# Reading a nanobody interface on a DsrE family protein

The binder covers a patch of a DsrE family protein from Imperialibacter made up of one face of a helix, the turn and strand that follow it, and neighbouring loops. The helix mixes small alanines with polar and acidic side chains, while the loops offer both hydrocarbon and amide groups. The binder is a nanobody (VHH) of 117 residues.

Target sequence, possibly one domain of the full protein: MEHRIVIQVEHYGSGLTARLADMQADLGAANIEVVLHGEAVRALIGDVQLPLVNSIIACQRALRSQQIDPEQLPAGVQVVPSGLAQIVRRQTEGWAYLKL

Starting nanobody: QVQLQESGGGLVEAGGSLRLSCLGSGLTSDIFMRGWFRQAPGKEREFVASIYLKKGSTNYADSVKGRFTISRDNAKNTVYLQMSSLKPEDTAVYYCAGQLRSGATVWGQGTQVTVSS

Structure prediction before any mutation:
């Protein structure tokens, strides 16, 4: 069975990518979906290294609140209406949950 | 410094096969996982496959399961993507990438795969 993990990120701290990479190295093969909401979405338009994971998702409500045009987002970032709803949906599907 | 270089892209007919290679050079010992991503014109870059170099465990996007196989040759510092049963929707620039435990990532320059109907 493959690990399936949804990761909530509300604040994109400077060490987040390193902590995630360290977990990935220890855990092994996993399907990882990172959901950015709140102020974390601002990392997507900054000079911040994004994690190498299966899916990176931005919350549309958070983008609007932070006055970010979805067209400003880097390649590979998907947008959903509500990041929190996406996190709940994945947990209901049996995904493991982490907050980083 | 670590560098990744893709090769093996090209034009292939639907139903055909193609093998991509990703050669690593430099200090690659810190990379624990390598993978393939692709970006079609006008679309977002998407995950295709990954392989953990120590144990060889793999992960695939649903859209390519059963058709694509990722593999590695650690002695040659090379990762491969064997693509079979190709479809026009597989047309994209394919990028290889490496993940270091530090959180840093390395990307190749990309190789074009075009699948004609």
């Amino acid at each position: 069975m493959e690990h399936r993990i949804v990761i909530q990120v509300e604040h994109y701290g400077s060490g987040l990518t390193a902590r995630l990479a360290d977990m990935q190295a220890d855990l092994g093969a996993a399907n990882i979906e990172v959901v950015l909401h709140g102020e974390a979405v601002r990392a997507l338009i900054g000079d911040v290294q994004l994690p190498l994971v299966n899916s990176i998702i931005a919350c549309q409500r958070a983008l609007r609140s932070q006055q970010i045009d979805p067209e400003q987002l880097p390649a590979g970032v998907q947008v959903v209406p509500s990041g929190l709803a996406q996190i709940v949906r994945r947990q209901t599907e049996g995904w493991a949950y982490l907050k980083l | 410094q670590v560098q990744l270089q893709e090769s093996g892209g090209g034009l292939v007919e639907a139903g055909g096969s193609l093998r991509l290679s990703c050669l690593g050079s430099g200090l690659t010992s810190d990379i624990f996982m390598r993978g393939w991503f692709r970006q079609a014109p006008g679309k977002e870059r998407e995950f295709v496959a990954s392989i953990y170099l120590k144990k060889g465990s793999t992960n695939y996007a649903d859209s390519v399961k059963g058709r694509f196989t990722i593999s590695r040759d650690n002695a040659k510092n090379t990762v491969y993507l064997q693509m079979s049963s190709l479809k026009p929707e597989d047309t994209a620039v394919y990028y290889c990438a490496g993940q270091l435990r530090s959180g840093a990532t390395v990307w190749g320059q990309g190789t074009q795969v075009t699948v004609s109907s």

Residues are numbered sequentially along each chain, with no antibody numbering scheme. Every complex described here is a computed model, and every binding outcome is a prediction drawn from such models rather than a measurement. Each design adds substitutions to the running best, initially the starting nanobody, and is compared with it.

## K54S

Lys54, in the binder's CDR2, has no steady contact with the target. The K54S variant will presumably show weaker binding than the running best, according to the model. The serine variant cannot be placed on the target with confidence, so the contacts offer no explanation. Lys54 stays.

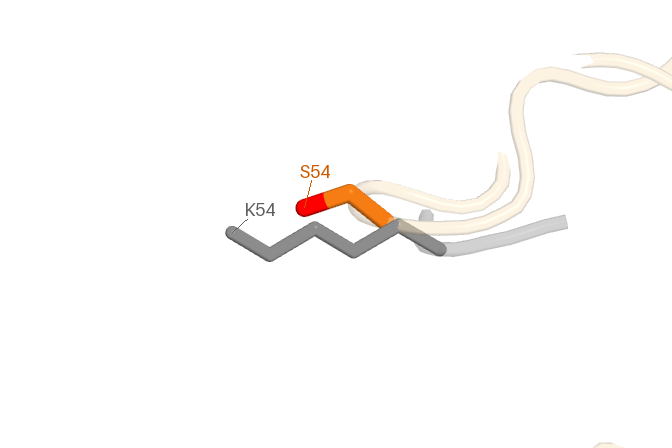
K54S in close-up, with the old side chain gray and the new one orange; target residues, blue in these views, are too distant to appear here. Dashes in these pictures mark polar contacts in a single prediction; the text counts only contacts that most of the models share.

## F32Y

Phe32, in the binder's CDR1, rests against Ala21, Gln24 and Ala25 of the target helix. Against the target, the F32Y variant is predicted to perform worse than the running best. No reliable binding arrangement emerges. Tyrosine differs only by a hydroxyl, and one plausible reading is that this largely nonpolar patch has no room or partner for it. Phe32 is kept.

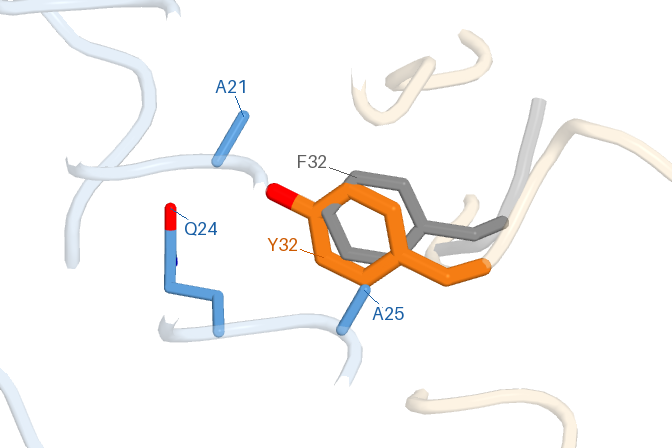
F32Y beside target residues Ala21, Gln24 and Ala25.

## K55D

The binder's Lys55, also in CDR2, makes no lasting contact with the target. With K55D, the modelled association of this binder with the target seems to improve. The aspartate finds no steady partner either, and elsewhere the binder's Arg101 loses its packing against target Asp22. These contacts do not explain the gain, although reversing a charge could act indirectly on the loop. K55D is carried forward.

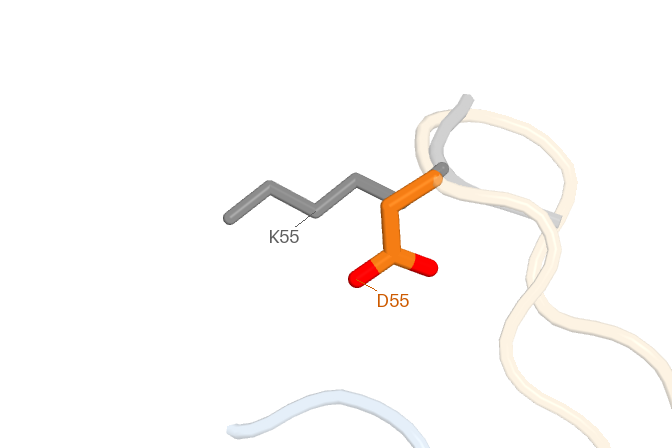
K55D in close-up, with no target residue near enough to be drawn.

## Y52N

In the running best, Tyr52 of the binder's CDR2 lies against target Gly28, just past the end of the helix. In silico, Y52N should leave affinity for the target about the same. Asparagine keeps the Gly28 contact and hydrogen-bonds to the backbone of target Gln24. The binder's Ser57 also gains packing and a hydrogen bond to the backbone at target Ala29. The new polar contacts may roughly repay the loss of the ring. With no clear advantage to the change, Tyr52 remains.

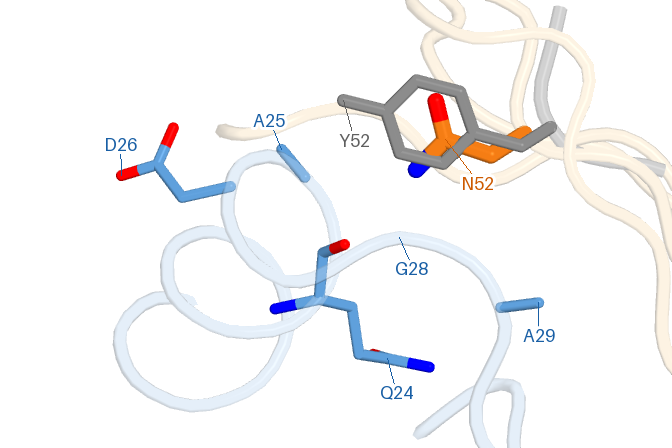
Y52N with target residues Gln24, Ala25, Asp26, Gly28 and Ala29.

## Y52K

Here lysine replaces the same binder tyrosine that leans on target Gly28. The Y52K variant looks, in the prediction, like a worse binder than the running best.

Lysine hydrogen-bonds to the backbone of target Gln24, Leu27 and Gly28, and lies along Gln24. The binder's Ser57 gains the same contacts with target Ala29 as before, and its Gly103 backbone bonds to target Gln49, but its Met33 loses contact with target Leu52. Exposed carbonyls at a helix end attract an ammonium group, yet the cost of desolvating and ordering a long charged chain may outweigh that attraction. Extra hydrogen bonds do not guarantee a better design, and Y52K is dropped.

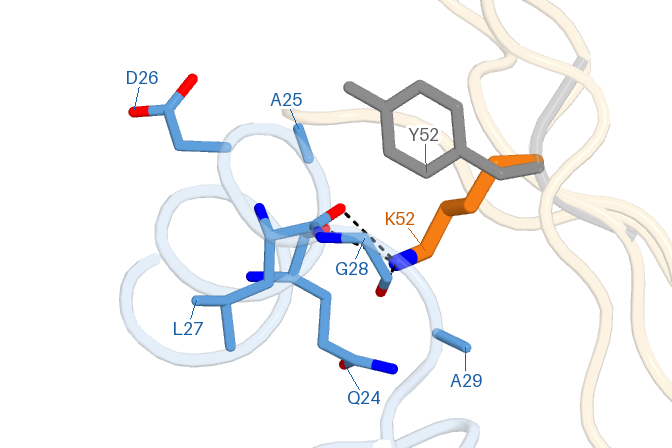
Y52K next to the target stretch from Gln24 to Ala29.

## F32L

Leucine takes the place of the binder's Phe32, whose ring covers target Ala21, Gln24 and Ala25. The predicted binding outcome for F32L, with the running best as the point of comparison, is a large loss. The model no longer settles on a dependable complex. Leucine is hydrophobic but shorter and branched, which suggests that the patch needs the reach and flat face of a ring. Phe32 stays.

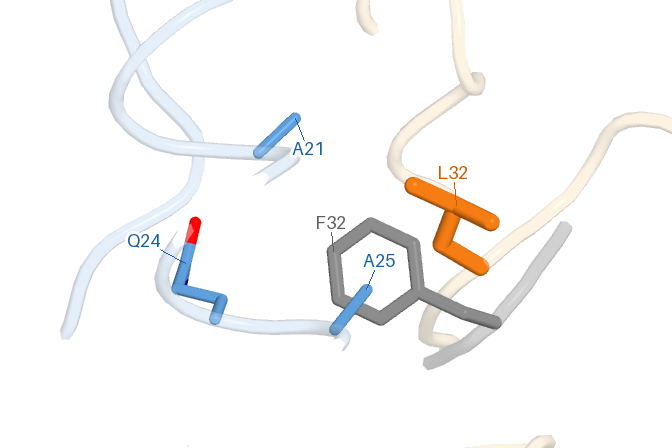
F32L facing Ala21, Gln24 and Ala25 of the target.

## Y52V

Valine replaces the binder's Tyr52 at its contact with target Gly28. The Y52V variant is expected to show far weaker binding than the running best. Its placement on the target is uncertain, so no new contacts can be trusted. Valine has neither the broad ring of tyrosine nor the hydrogen-bonding side chain of asparagine or lysine, which may be why it fares worst of these. It is not retained.

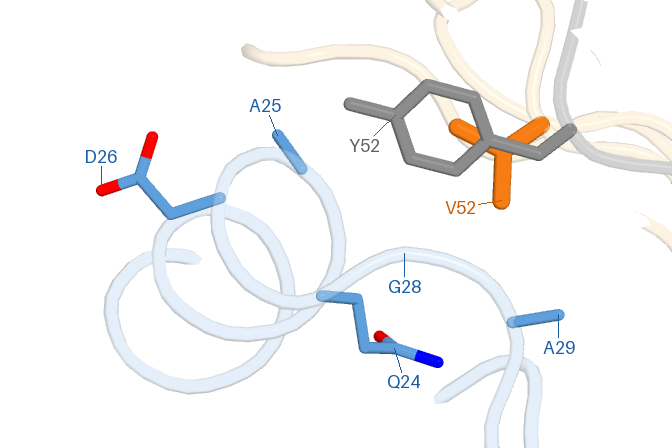
Y52V near target residues Gln24, Ala25, Asp26, Gly28 and Ala29.

## L100S

Leu100, in the binder's CDR3, only grazes target Ala21. Against the target, the L100S variant is computed to perform better than the running best. Serine grazes Ala21 too, so the contacts leave the gain unexplained. A small polar residue may simply suit a position where leucine buries little against the target. L100S joins K55D in the running best.

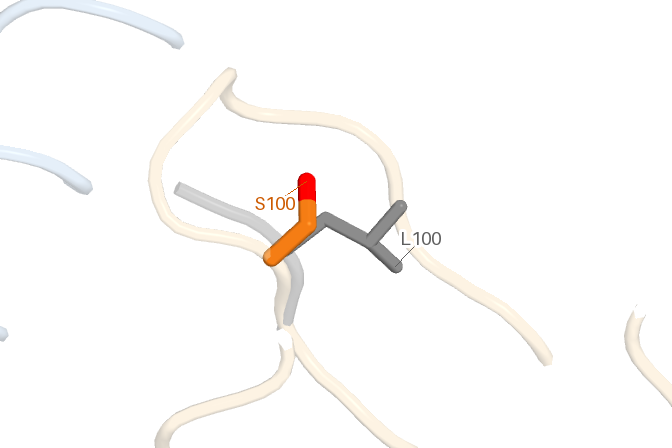
L100S in close-up, with no target residue within drawing range.

## F32M

Methionine replaces the binder's Phe32, which still spans target Ala21, Gln24 and Ala25. With F32M, the predicted association with the target seems to deteriorate sharply. Of that patch, methionine retains only Ala25. The binder's Ser57 gains a hydrogen bond to the backbone of target Ala29, while its Gln99 loses one to the backbone of target Leu52. A slim, flexible chain probably covers the helix less well than a rigid ring, and the substitution is discarded.

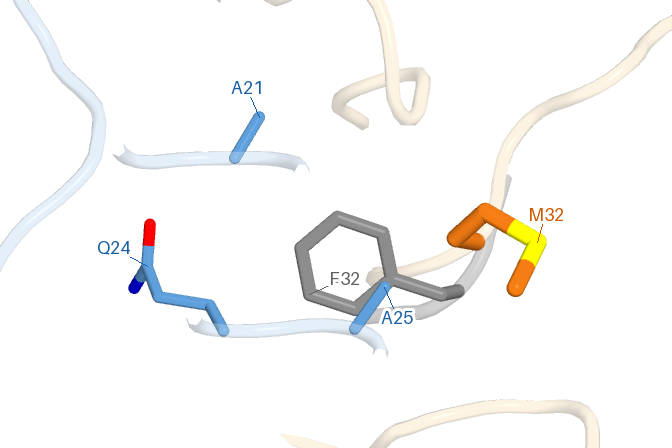
F32M with target residues Ala21, Gln24 and Ala25.

## F32W

Tryptophan puts a larger ring where the binder's Phe32 meets target Ala21, Gln24 and Ala25. In silico, F32W should lower affinity for the target. The indole reaches Gln24 and Ala25 but not Ala21. The binder's Ser57 bonds to the backbone of target Ala29, and its Asn59 loses packing against target Asn31. Aromatic character alone appears insufficient, perhaps because the larger ring must sit differently on the helix. Phe32 is retained.

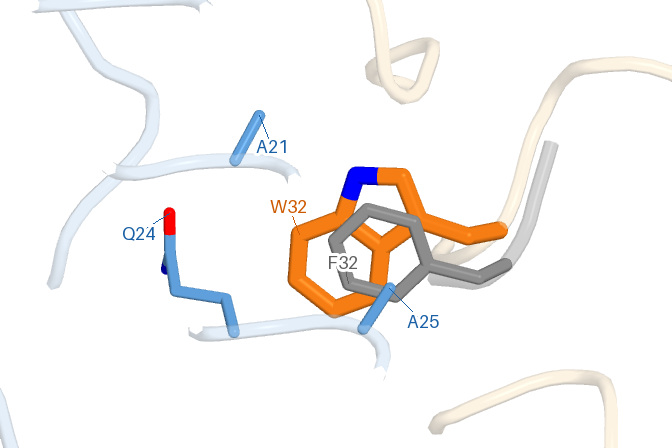
F32W alongside Ala21, Gln24 and Ala25 of the target.

## F32M+T105V

This design changes both the binder's Phe32, seated on target Ala21, Gln24 and Ala25, and its CDR3 residue Thr105, which brushes target Leu50 and Leu52. In the model, F32M+T105V looks like a worse binder than the running best.

Met32 now touches Ala21 and Ala25, Val105 nestles against target Gln49 and Leu52, and the binder's Ser57 bonds to the backbone of target Ala29. The loss is smaller than with F32M alone, which suggests that valine helps in this background. It swaps the hydroxyl of threonine for a methyl, a better match for a leucine neighbour. The pair is not carried forward.

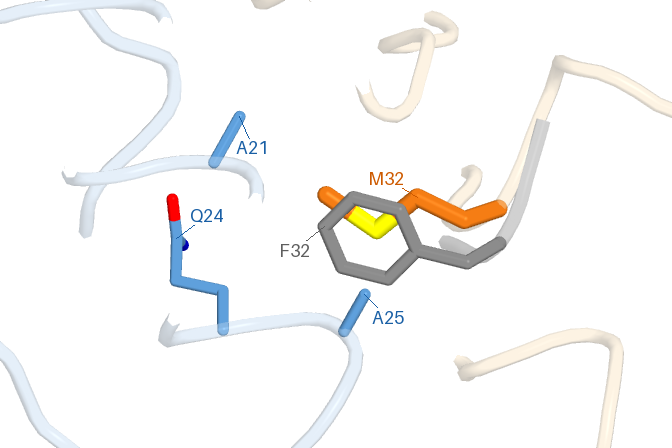
The F32M substitution of this pair, with target Ala21, Gln24 and Ala25.

## Y52N with L100S present

In the running best that carries L100S, the binder's Tyr52 contacts target Ala25 as well as Gly28. The computed binding outcome for Y52N, relative to that design, is a wash. Asparagine stays against Gly28 and hydrogen-bonds to the backbone of target Gln24 and Ala25, while the binder's Ser57 bonds to the backbone of target Ala29. Polar contacts again seem to compensate for the ring without surpassing it, and Tyr52 stays.

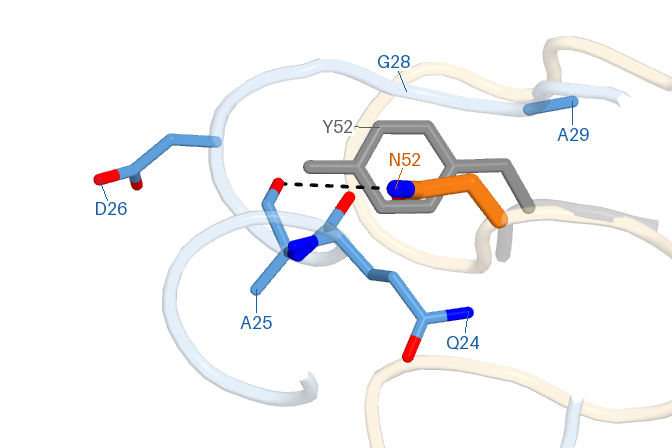
Y52N in this background, with target Gln24, Ala25, Asp26, Gly28 and Ala29.

## N59P

Asn59, in the binder's CDR2, hydrogen-bonds to target Glu2 and Asn54 and lies against target Asn31. The N59P variant will presumably show weaker binding than the running best, as modelled. Proline trades these contacts for packing against target Ala29. It cannot donate a hydrogen bond, so it probably leaves this polar corner unsatisfied, and it may also strain the binder's backbone. Asn59 is kept.

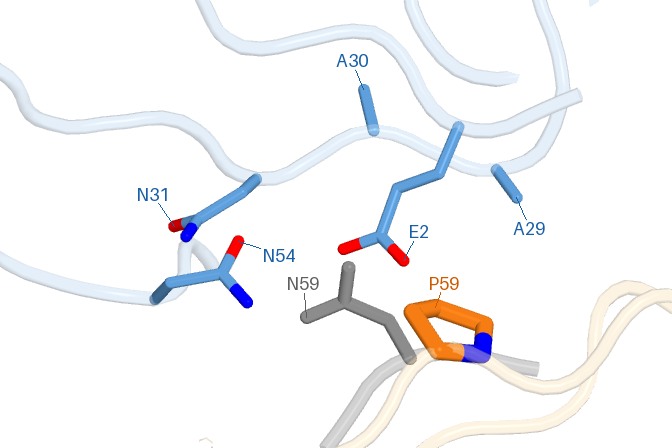
N59P among target residues Glu2, Ala29, Ala30, Asn31 and Asn54.

## M33L+T105V

Met33, in the binder's CDR1, rests on target Leu52, and its Thr105 lightly touches target Leu50 and Leu52. Against the target, the M33L+T105V variant is predicted to perform better than the running best.

Leu33 only skims target Gln24 and Leu52, whereas Val105 fits against target Gln49 and Leu52. The binder's Asn59 loses its packing with target Asn31. A more hydrophobic neighbour for Leu52 is a plausible contribution, consistent with F32M+T105V, but neither substitution is tested alone and the credit cannot be divided. Both are carried forward.

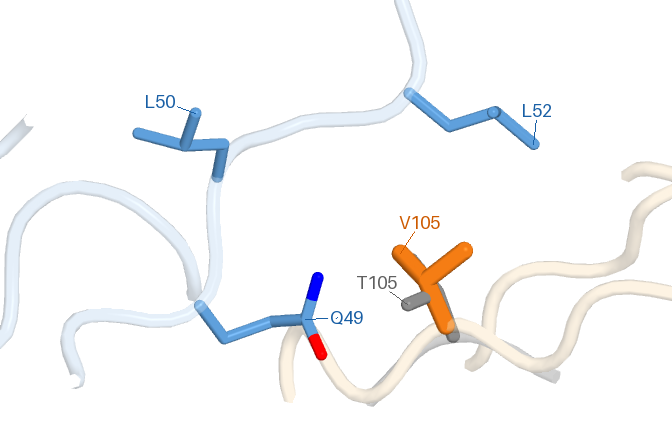
The T105V substitution of this pair, with target Gln49, Leu50 and Leu52.

## R101H

Arg101, in the binder's CDR3, forms salt bridges with target Asp22 and Asp26 and lies across target Ala25. With R101H, the modelled association with the target seems to deteriorate. Histidine makes only glancing contact with target Ala18, Ala21, Asp22 and Ala25, and the binder's Gln99 loses its hydrogen bond to the backbone of target Leu52. Shorter and mostly uncharged at neutral pH, histidine probably cannot replace a guanidinium group between aspartates a helical turn apart. Arg101 stays.

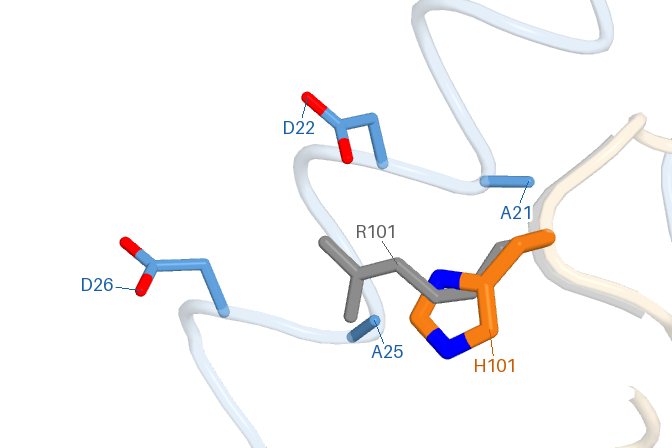
R101H opposite target residues Ala21, Asp22, Ala25 and Asp26.

## A104L

Ala104, in the binder's CDR3, has only a faint contact with target Gln49. In silico, A104L should raise affinity for the target. The leucine itself has no steady target partner, but the binder's Gln99 gains a hydrogen bond to target Gln24. The benefit may therefore be indirect, through the conformation of CDR3. A104L is carried forward.

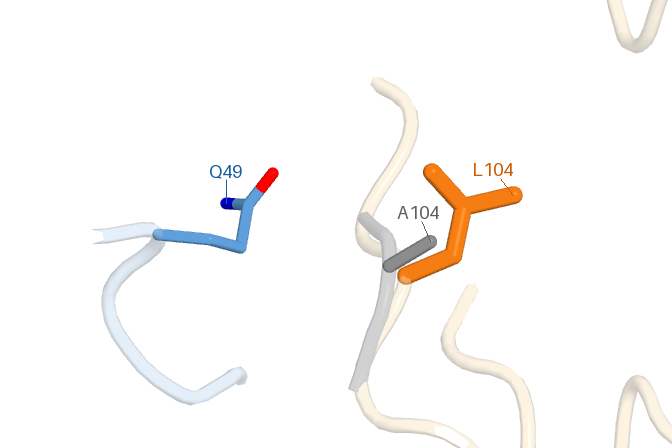
A104L near target Gln49.

## The resulting design

The best design overall carries M33L+K55D+L100S+A104L+T105V. It is predicted to bind far better than the starting nanobody, and its interface is modelled with confidence.

Final nanobody: QVQLQESGGGLVEAGGSLRLSCLGSGLTSDIFLRGWFRQAPGKEREFVASIYLKDGSTNYADSVKGRFTISRDNAKNTVYLQMSSLKPEDTAVYYCAGQSRSGLVVWGQGTQVTVSS

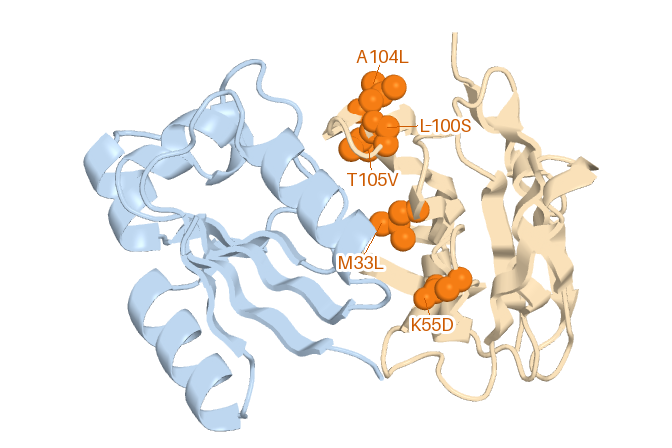
The whole final complex, with the target pale blue, the binder pale orange and the side chains that differ from the start shown as orange spheres.

## What this target wants from a binder

On the target helix, the predictions favor phenylalanine at binder position 32, covering Ala21, Gln24 and Ala25. Tyrosine and tryptophan fall short there, and leucine and methionine far more so. They also favor the long, positive side chain of binder Arg101 over histidine for reaching target Asp22 and Asp26.

At the target's Gly28 turn, binder position 52 accepts tyrosine or asparagine, while lysine and especially valine are best avoided. Binder position 59 does better with asparagine than proline, apparently because it can hydrogen-bond to target Glu2 and Asn54.

Target Leu52 is the hydrophobic centre of the modelled interface, enclosed by the binder's Phe37, Ala97, Gln99, Val105 and Trp107, with Val105 favored in company with Leu33. The binder's Gln99 links the Leu52 backbone to target Gln24. In the framework, its Phe47 rests on target Asn54 and its Glu44 bonds to the backbone of target Gly76, though neither position is varied here.

Binder positions with little direct contact matter too. The predictions favor Asp55, Ser100 and Leu104, and keeping Lys54 rather than serine, for reasons the contacts do not settle.